# Designing a minibinder against an anti-sigma factor antagonist

The target was the anti-sigma factor antagonist from Ignavibacteria bacterium.

Target sequence: MTENEQITERLVDETLIVALSGQFTGGEESEAFQTVLQRALVNGSKTVVVDLERVAYINSSFIGGLLAAHTSISRKGGAIVLCNVPEALQQILHVTRLDNVFDSYSSVDEALDAHNNDQ

Starting minibinder sequence: SSRRRIRRELREAKRAVKKFRRNPDRFTIKDLLEILDMLIDLLLDPHGLSPEDKEEIERAIREVIRHLMEKIEREDRRRRQ

Folding the sequences together gives this model.
Amino acid sequence: MTENEQITERLVDETLIVALSGQFTGGEESEAFQTVLQRALVNGSKTVVVDLERVAYINSSFIGGLLAAHTSISRKGGAIVLCNVPEALQQILHVTRLDNVFDSYSSVDEALDAHNNDQ
Amino acid sequence: SSRRRIRRELREAKRAVKKFRRNPDRFTIKDLLEILDMLIDLLLDPHGLSPEDKEEIERAIREVIRHLMEKIEREDRRRRQ
């Protein structure tokens, strides 16, 4: 069962914006997020913007899910990008060098500007 | 105490990393995520680690991530076949 209050989706042109809130630690909320990412893959979205502004906590399952989705979406010419990344996650991305894998932006608008010009 | 708990968790993480380094291919994606959780929890603990332990944990994290990415990519390629 998906908890609607933790995940919000909206489509702007061919970019899916997925706003997350609360904790993502491998439970039903994380399964719901993976379902959203798989649906974006099937629907052929060019860019998925993951908005982390309201995320309170994540664990390694979140990172693993992002990597799996990145692999699948990138193979089809799409991209996952992050925005409003919390400081703790920024530290993790830096030490893991995953900041070379995931582009991140300070806002949803900045992410949209960067990827709307790819056309 | 918090200091004693952190020292125990550090020993457990180092033991897990040692087992991983000996036989990386025996670890499933789930196993790798569990090691990664242990390492990240230590890195983010507000009590902190010594500089030497922090550097060691960061190196271990990068090794686990690299192997995790390789396994994910191999599984993705199999699904294409």

All structures and binding outcomes described here were predicted by computer, and none was measured in the laboratory.

## 1. Mutant D37E

Compared with the starting design, the binder carrying D37E showed a large loss of predicted affinity. Asp37, in the binder's second helix, had packed against target Asn59 and Ser60 and hydrogen-bonded to both the backbone and side chain of Ser60. Glutamate kept some contact with Ser60 but lost that arrangement, and binder Asp76 also lost its hydrogen bond to target Ser72. The charge was unchanged, so the extra length probably misplaced the carboxylate.

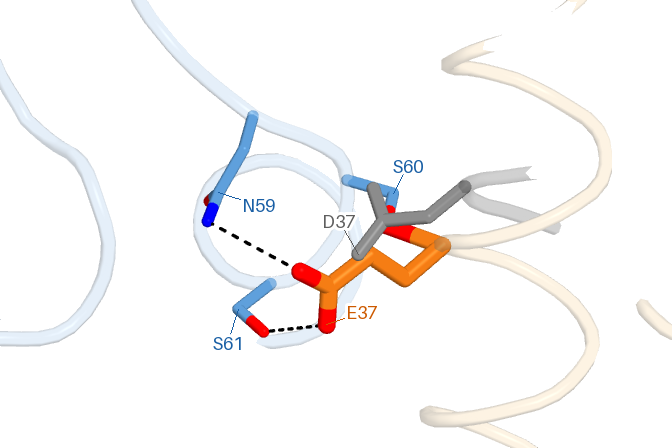
D37E near target Asn59, Ser60 and Ser61, with the old side chain in gray, the new one in orange and target residues in blue. Dashes in these pictures mark polar contacts in a single prediction; only those that persist from model to model count as bonds in the text.

## 2. Mutant L44F

L44F made the binder bind better in the prediction. Leu44, further along the second helix, had rested on target Ile92 alone, whereas phenylalanine covered Gln91, Ile92 and Val95. Binder Met69 also gained contact with target Val101. The broad ring seemed to bury more of this largely nonpolar patch, and the mutant became the current lead.

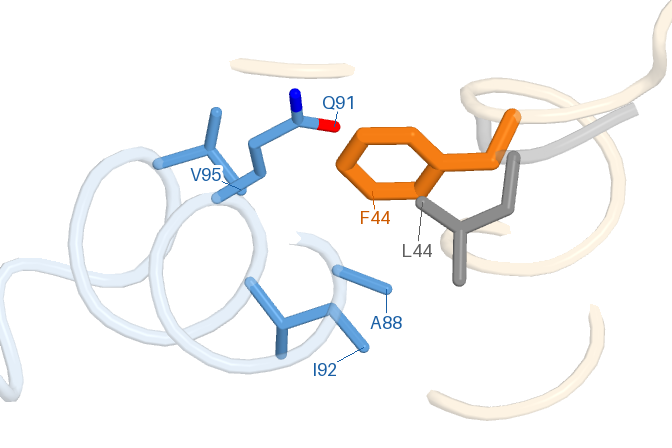
L44F with target Ala88, Gln91, Ile92 and Val95.

## 3. Mutant I65F

Predicted engagement of the target by the I65F mutant waned sharply. Ile65, in the binder's third helix, had packed on target Thr96 and Leu98. Phenylalanine retained these and reached Ile63, but binder Ile61 moved from target Thr96 to Val95, and binder Leu68 lost target Leu67. Binder Asp37 also packed less well on target Ser60. The ring may have been too bulky, gaining its own contact at its neighbors' expense.

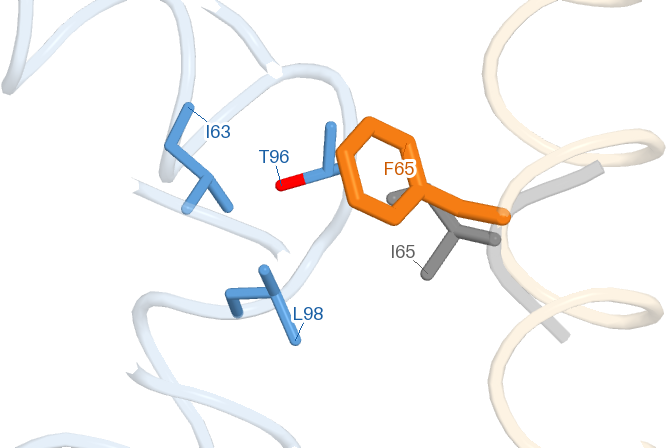
I65F with target Ile63, Thr96 and Leu98.

## 4. Mutant E58L

E58L rendered the binder far less potent in predicted binding. Glu58, in the third helix, had lain against target Val95, and leucine did the same, while binder Met69 lost target Val101. A hydrophobic side chain beside a valine might have looked attractive, but it found no new partner. These small contact changes did not explain so large a drop.

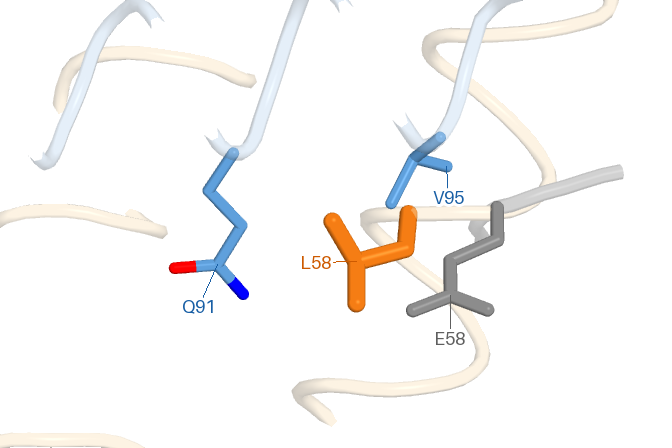
E58L with target Gln91 and Val95.

## 5. Mutant D76F

With D76F, computed binding went down steeply. Asp76, late in the third helix, had packed on target Thr71, hydrogen-bonded to Ser72 and formed a salt bridge with Arg75. Phenylalanine merely lay against Arg75. Binder Arg80 lost contact with that target arginine, while binder Arg77 came near it, bringing like charges together. Removing the acid probably cost both a polar anchor and a counterweight to the surrounding positive charge.

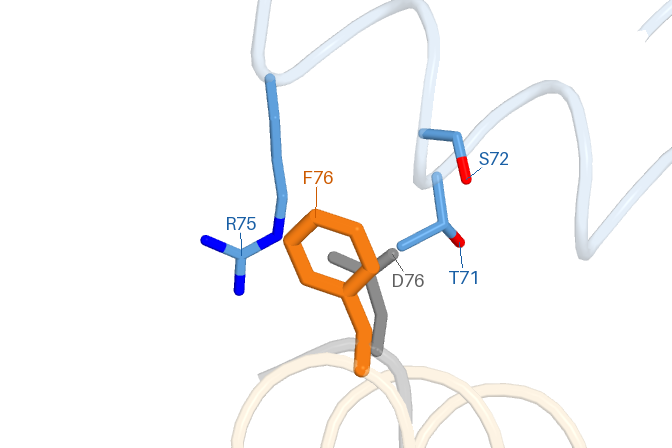
D76F with target Thr71, Ser72 and Arg75.

## 6. Mutant F44I

With F44I, the binder was predicted to rank below the current lead. The phenylalanine's packing on target Gln91, Ile92 and Val95 disappeared, and isoleucine only grazed target Tyr57. Hydrophobicity alone was evidently insufficient here: a shorter side chain, branched close to the backbone, seemed unable to reach the patch that the ring had covered.

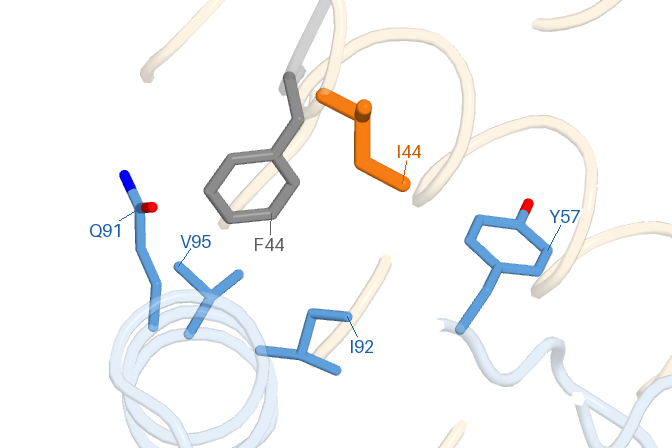
F44I with target Tyr57, Gln91, Ile92 and Val95.

## 7. Mutant E58Y

Relative to the current lead, the binder carrying E58Y showed a large loss of modelled affinity. Tyrosine touched target Val95, as glutamate had, but the surrounding packing was rearranged. Binder Leu43 lost Val95, binder Phe44 traded target Gln91 for Ala88, and binder Arg62 moved from target Arg97 to Val95. Taken with the leucine result, this suggested that position 58 tolerated large hydrophobic side chains poorly.

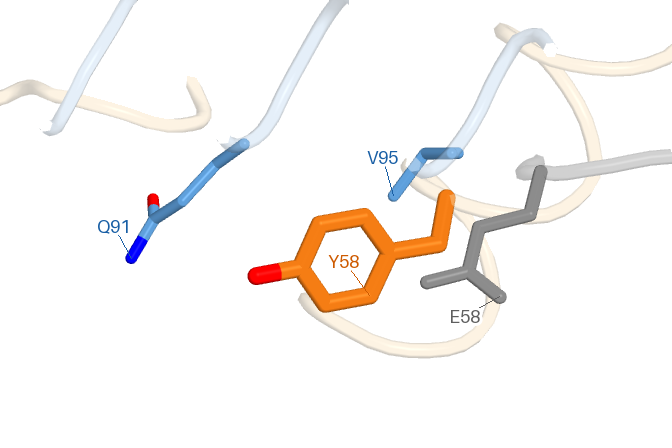
E58Y with target Gln91 and Val95.

## 8. Mutant F44Y

F44Y made predicted binding much worse. Tyrosine kept target Ile92 but left Gln91 and Val95, instead packing on Tyr57 and hydrogen-bonding to the backbone of target Ile58. Binder Asp41 gained a hydrogen bond to target Tyr57, while binder Ile40 lost Ile92. The hydroxyl apparently drew the ring toward a polar partner, and the new hydrogen bonds did not repay the lost packing.

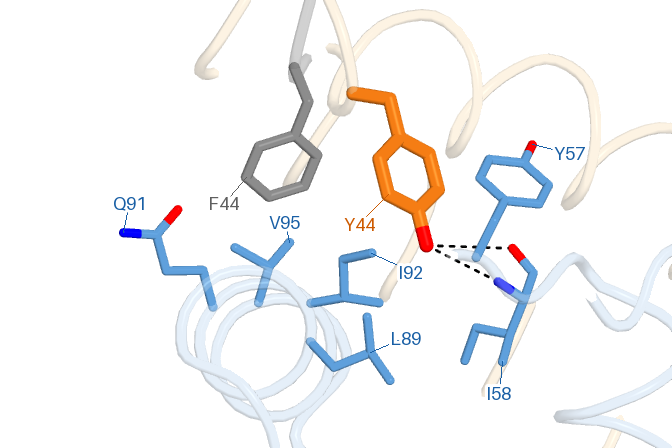
F44Y with target Tyr57, Ile58, Leu89, Gln91, Ile92 and Val95.

## 9. Mutant I65Y

Modelled engagement of the target by the I65Y mutant fell away markedly. Isoleucine had sat against target Thr96 and Leu98, but with tyrosine the complex could not be placed reliably, so no new contacts could be interpreted. Together with I65F, the result suggested that the site lacked room for an aromatic ring.

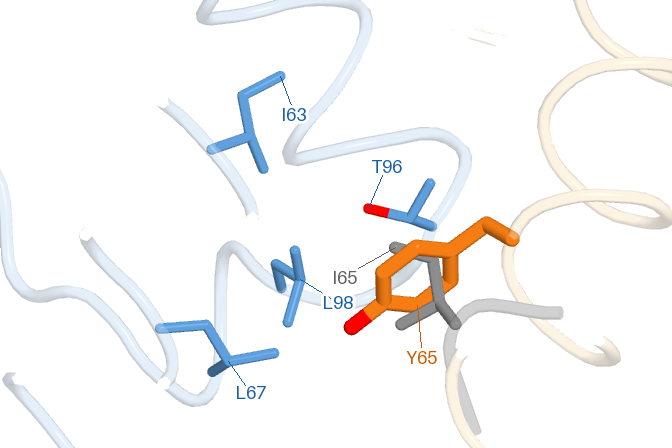
I65Y with target Ile63, Leu67, Thr96 and Leu98.

## 10. Mutant D37A

D37A left the binder far less potent, according to the prediction. Alanine stayed against target Ser60 and kept a backbone hydrogen bond, but had no carboxylate to offer. Binder Leu33 and Leu36 both left Ser60, with Leu33 moving to target Gly64, while binder Ile40 and Asp41 took up contacts with the serine. Since a longer acid had also fared badly, aspartate's particular reach and hydrogen bonding probably held this helix in position.

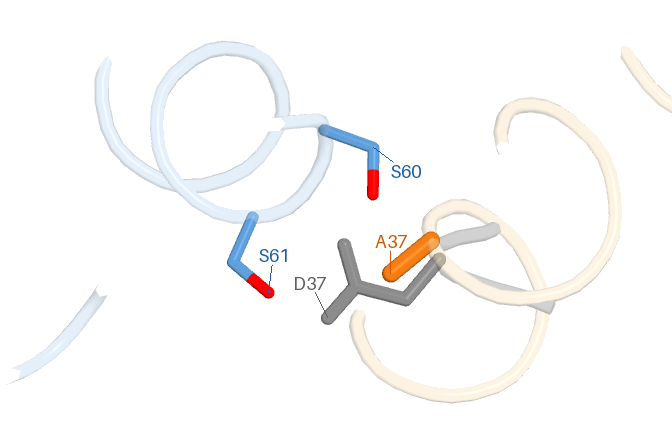
D37A with target Ser60 and Ser61, with the old binder laid onto the new pose.

## 11. Mutant I65V

With I65V, predicted binding went up. Valine packed on target Thr96 and Leu98 just as isoleucine had, so the contacts alone did not account for the gain. Given the results with both aromatic replacements, a plausible reading was that the site was tight and that a slightly smaller side chain fitted more comfortably. This mutant, carrying L44F+I65V, became the current lead.

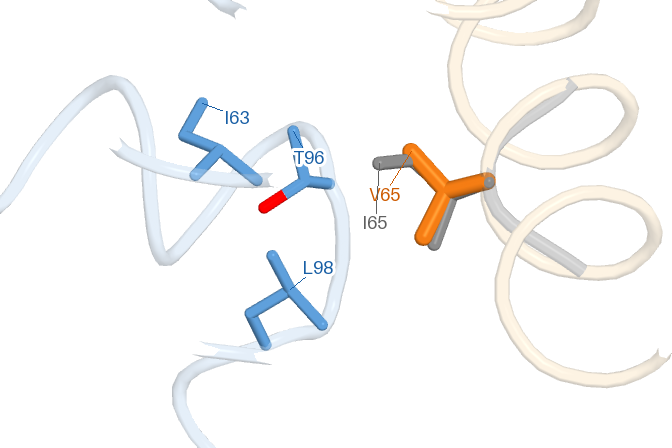
I65V with target Ile63, Thr96 and Leu98.

## 12. Mutant I57L

With I57L, the binder was expected to rank alongside the current lead. Neither isoleucine nor leucine at this third-helix position made lasting contact with the target. Exchanging similar side chains away from the binding surface apparently mattered little, and the replacement was not kept.

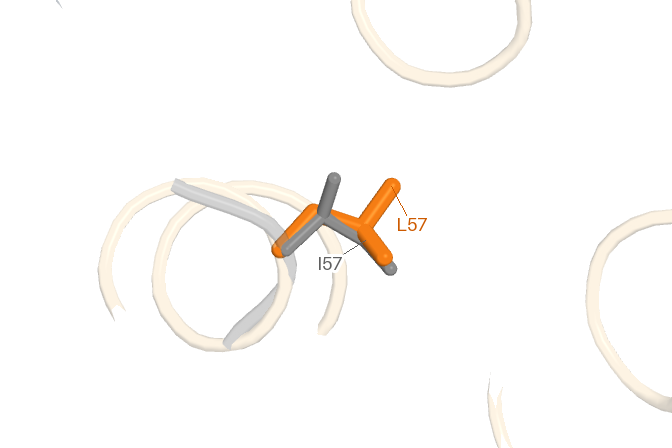
I57L, with no target residue close enough to be drawn.

## 13. Mutant R62Q

In comparison with the current lead, the binder carrying R62Q showed essentially no change in predicted affinity. Arg62, in the third helix, had packed against target Arg97 despite their like charges. Glutamine preserved the packing, removed the charge and hydrogen-bonded to the backbone of target Val95. The repulsion may have been mild and the new bond worth little in competition with water. Arg62 was retained.

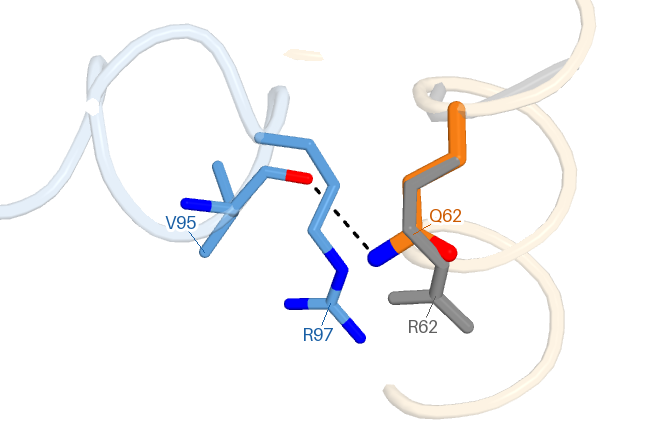
R62Q with target Val95 and Arg97.

## 14. Mutant D37E

D37E, now made on the L44F+I65V background, made computed binding far worse. Glutamate packed on target Ser60 and Ser61 but lost aspartate's hydrogen bond to the Ser60 backbone, and the binder shifted on the target. Binder Leu33 and Leu36 left Ser60, Leu33 moved to target Leu67 and Ala68, and binder Ile40 came against Ser60. The longer acid had thus fitted poorly in both backgrounds.

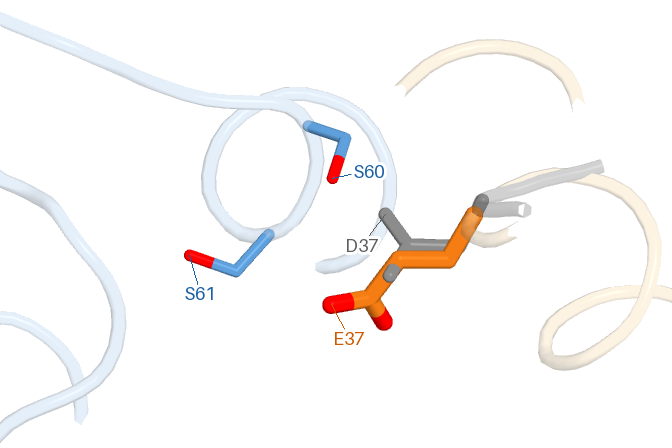
D37E with target Ser60 and Ser61, with the old binder laid onto the new pose.

## 15. Mutant M69I

Predicted engagement of the target by the M69I mutant persisted about unchanged. Met69, in the third helix, had packed on target Leu67 and Val101, and the shorter isoleucine kept only Leu67. The reach to Val101 therefore seemed dispensable, which also made its loss an unlikely explanation for the E58L result. The current lead kept methionine.

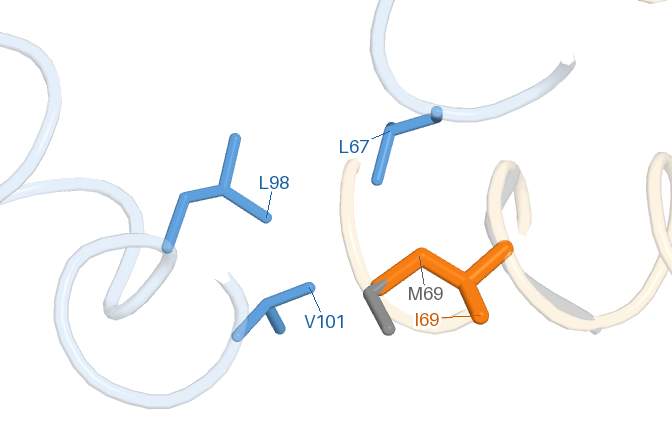
M69I with target Leu67, Leu98 and Val101.

## 16. Mutant E58T

E58T rendered the binder neither more nor less potent in the prediction. Glu58 only brushed target Val95 in the current lead, as did threonine, and binder Asp37 gained contact with target Asn59. The negative charge was evidently not required in this background. Set beside leucine and tyrosine, the result suggested a preference for a small or flexible polar residue. The replacement was not carried forward.

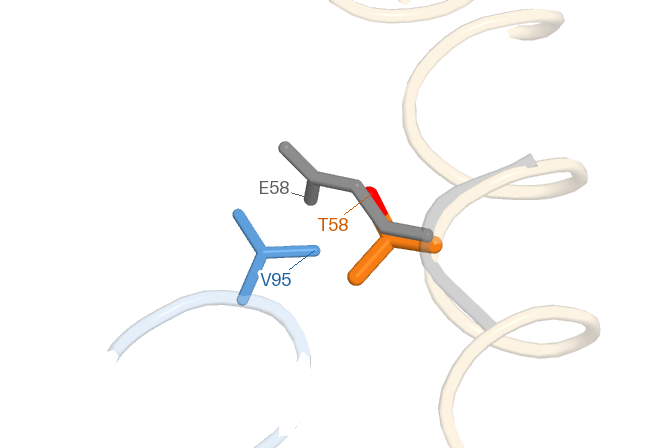
E58T with target Val95.

## The final design

The best design was L44F+I65V, which was predicted to bind better than the starting minibinder and had a confidently modelled interface.

Final sequence: SSRRRIRRELREAKRAVKKFRRNPDRFTIKDLLEILDMLIDLLFDPHGLSPEDKEEIERAIREVVRHLMEKIEREDRRRRQ

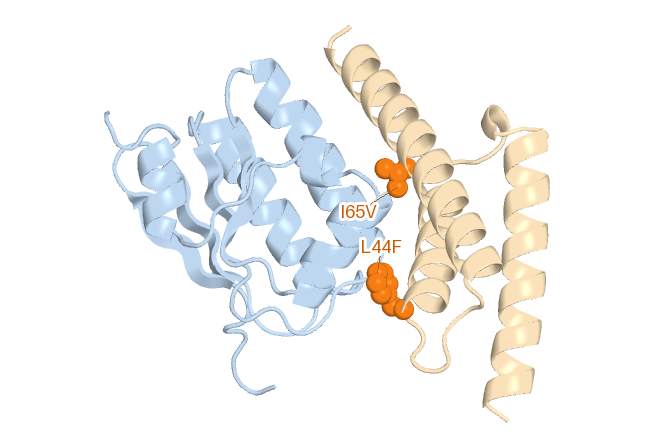
The whole final complex, with the target in pale blue, the binder in pale orange and the side chains that differ from the start as orange spheres.

## What the predictions favored

The predictions favored a well-fitted hydrophobic surface with an aspartate anchor on either side. Binder Asp37 hydrogen-bonded to target Ser60, supported by Leu33 and Leu36, and neither glutamate nor alanine could stand in for it. Binder Asp76 engaged target Ser72 and Arg75, and fared much better than phenylalanine, the only alternative tried.

Between the anchors, shape mattered. Position 44 favored phenylalanine, spread over target Gln91, Ile92 and Val95, above leucine, isoleucine or tyrosine. Position 65 favored a small aliphatic side chain against target Thr96 and Leu98, with valine the best tested. Binder Ile40, Leu43, Ile61, Leu68 and Ile72 supplied further packing but were never varied. Position 58 accepted glutamate or threonine, and the replacements tried at 57, 62 and 69 made little difference.

The changes to avoid, by these predictions, were disturbing either aspartate, putting a ring at 65, adding hydrophobic bulk at 58, and trading the nonpolar packing at 44 for a hydrogen bond.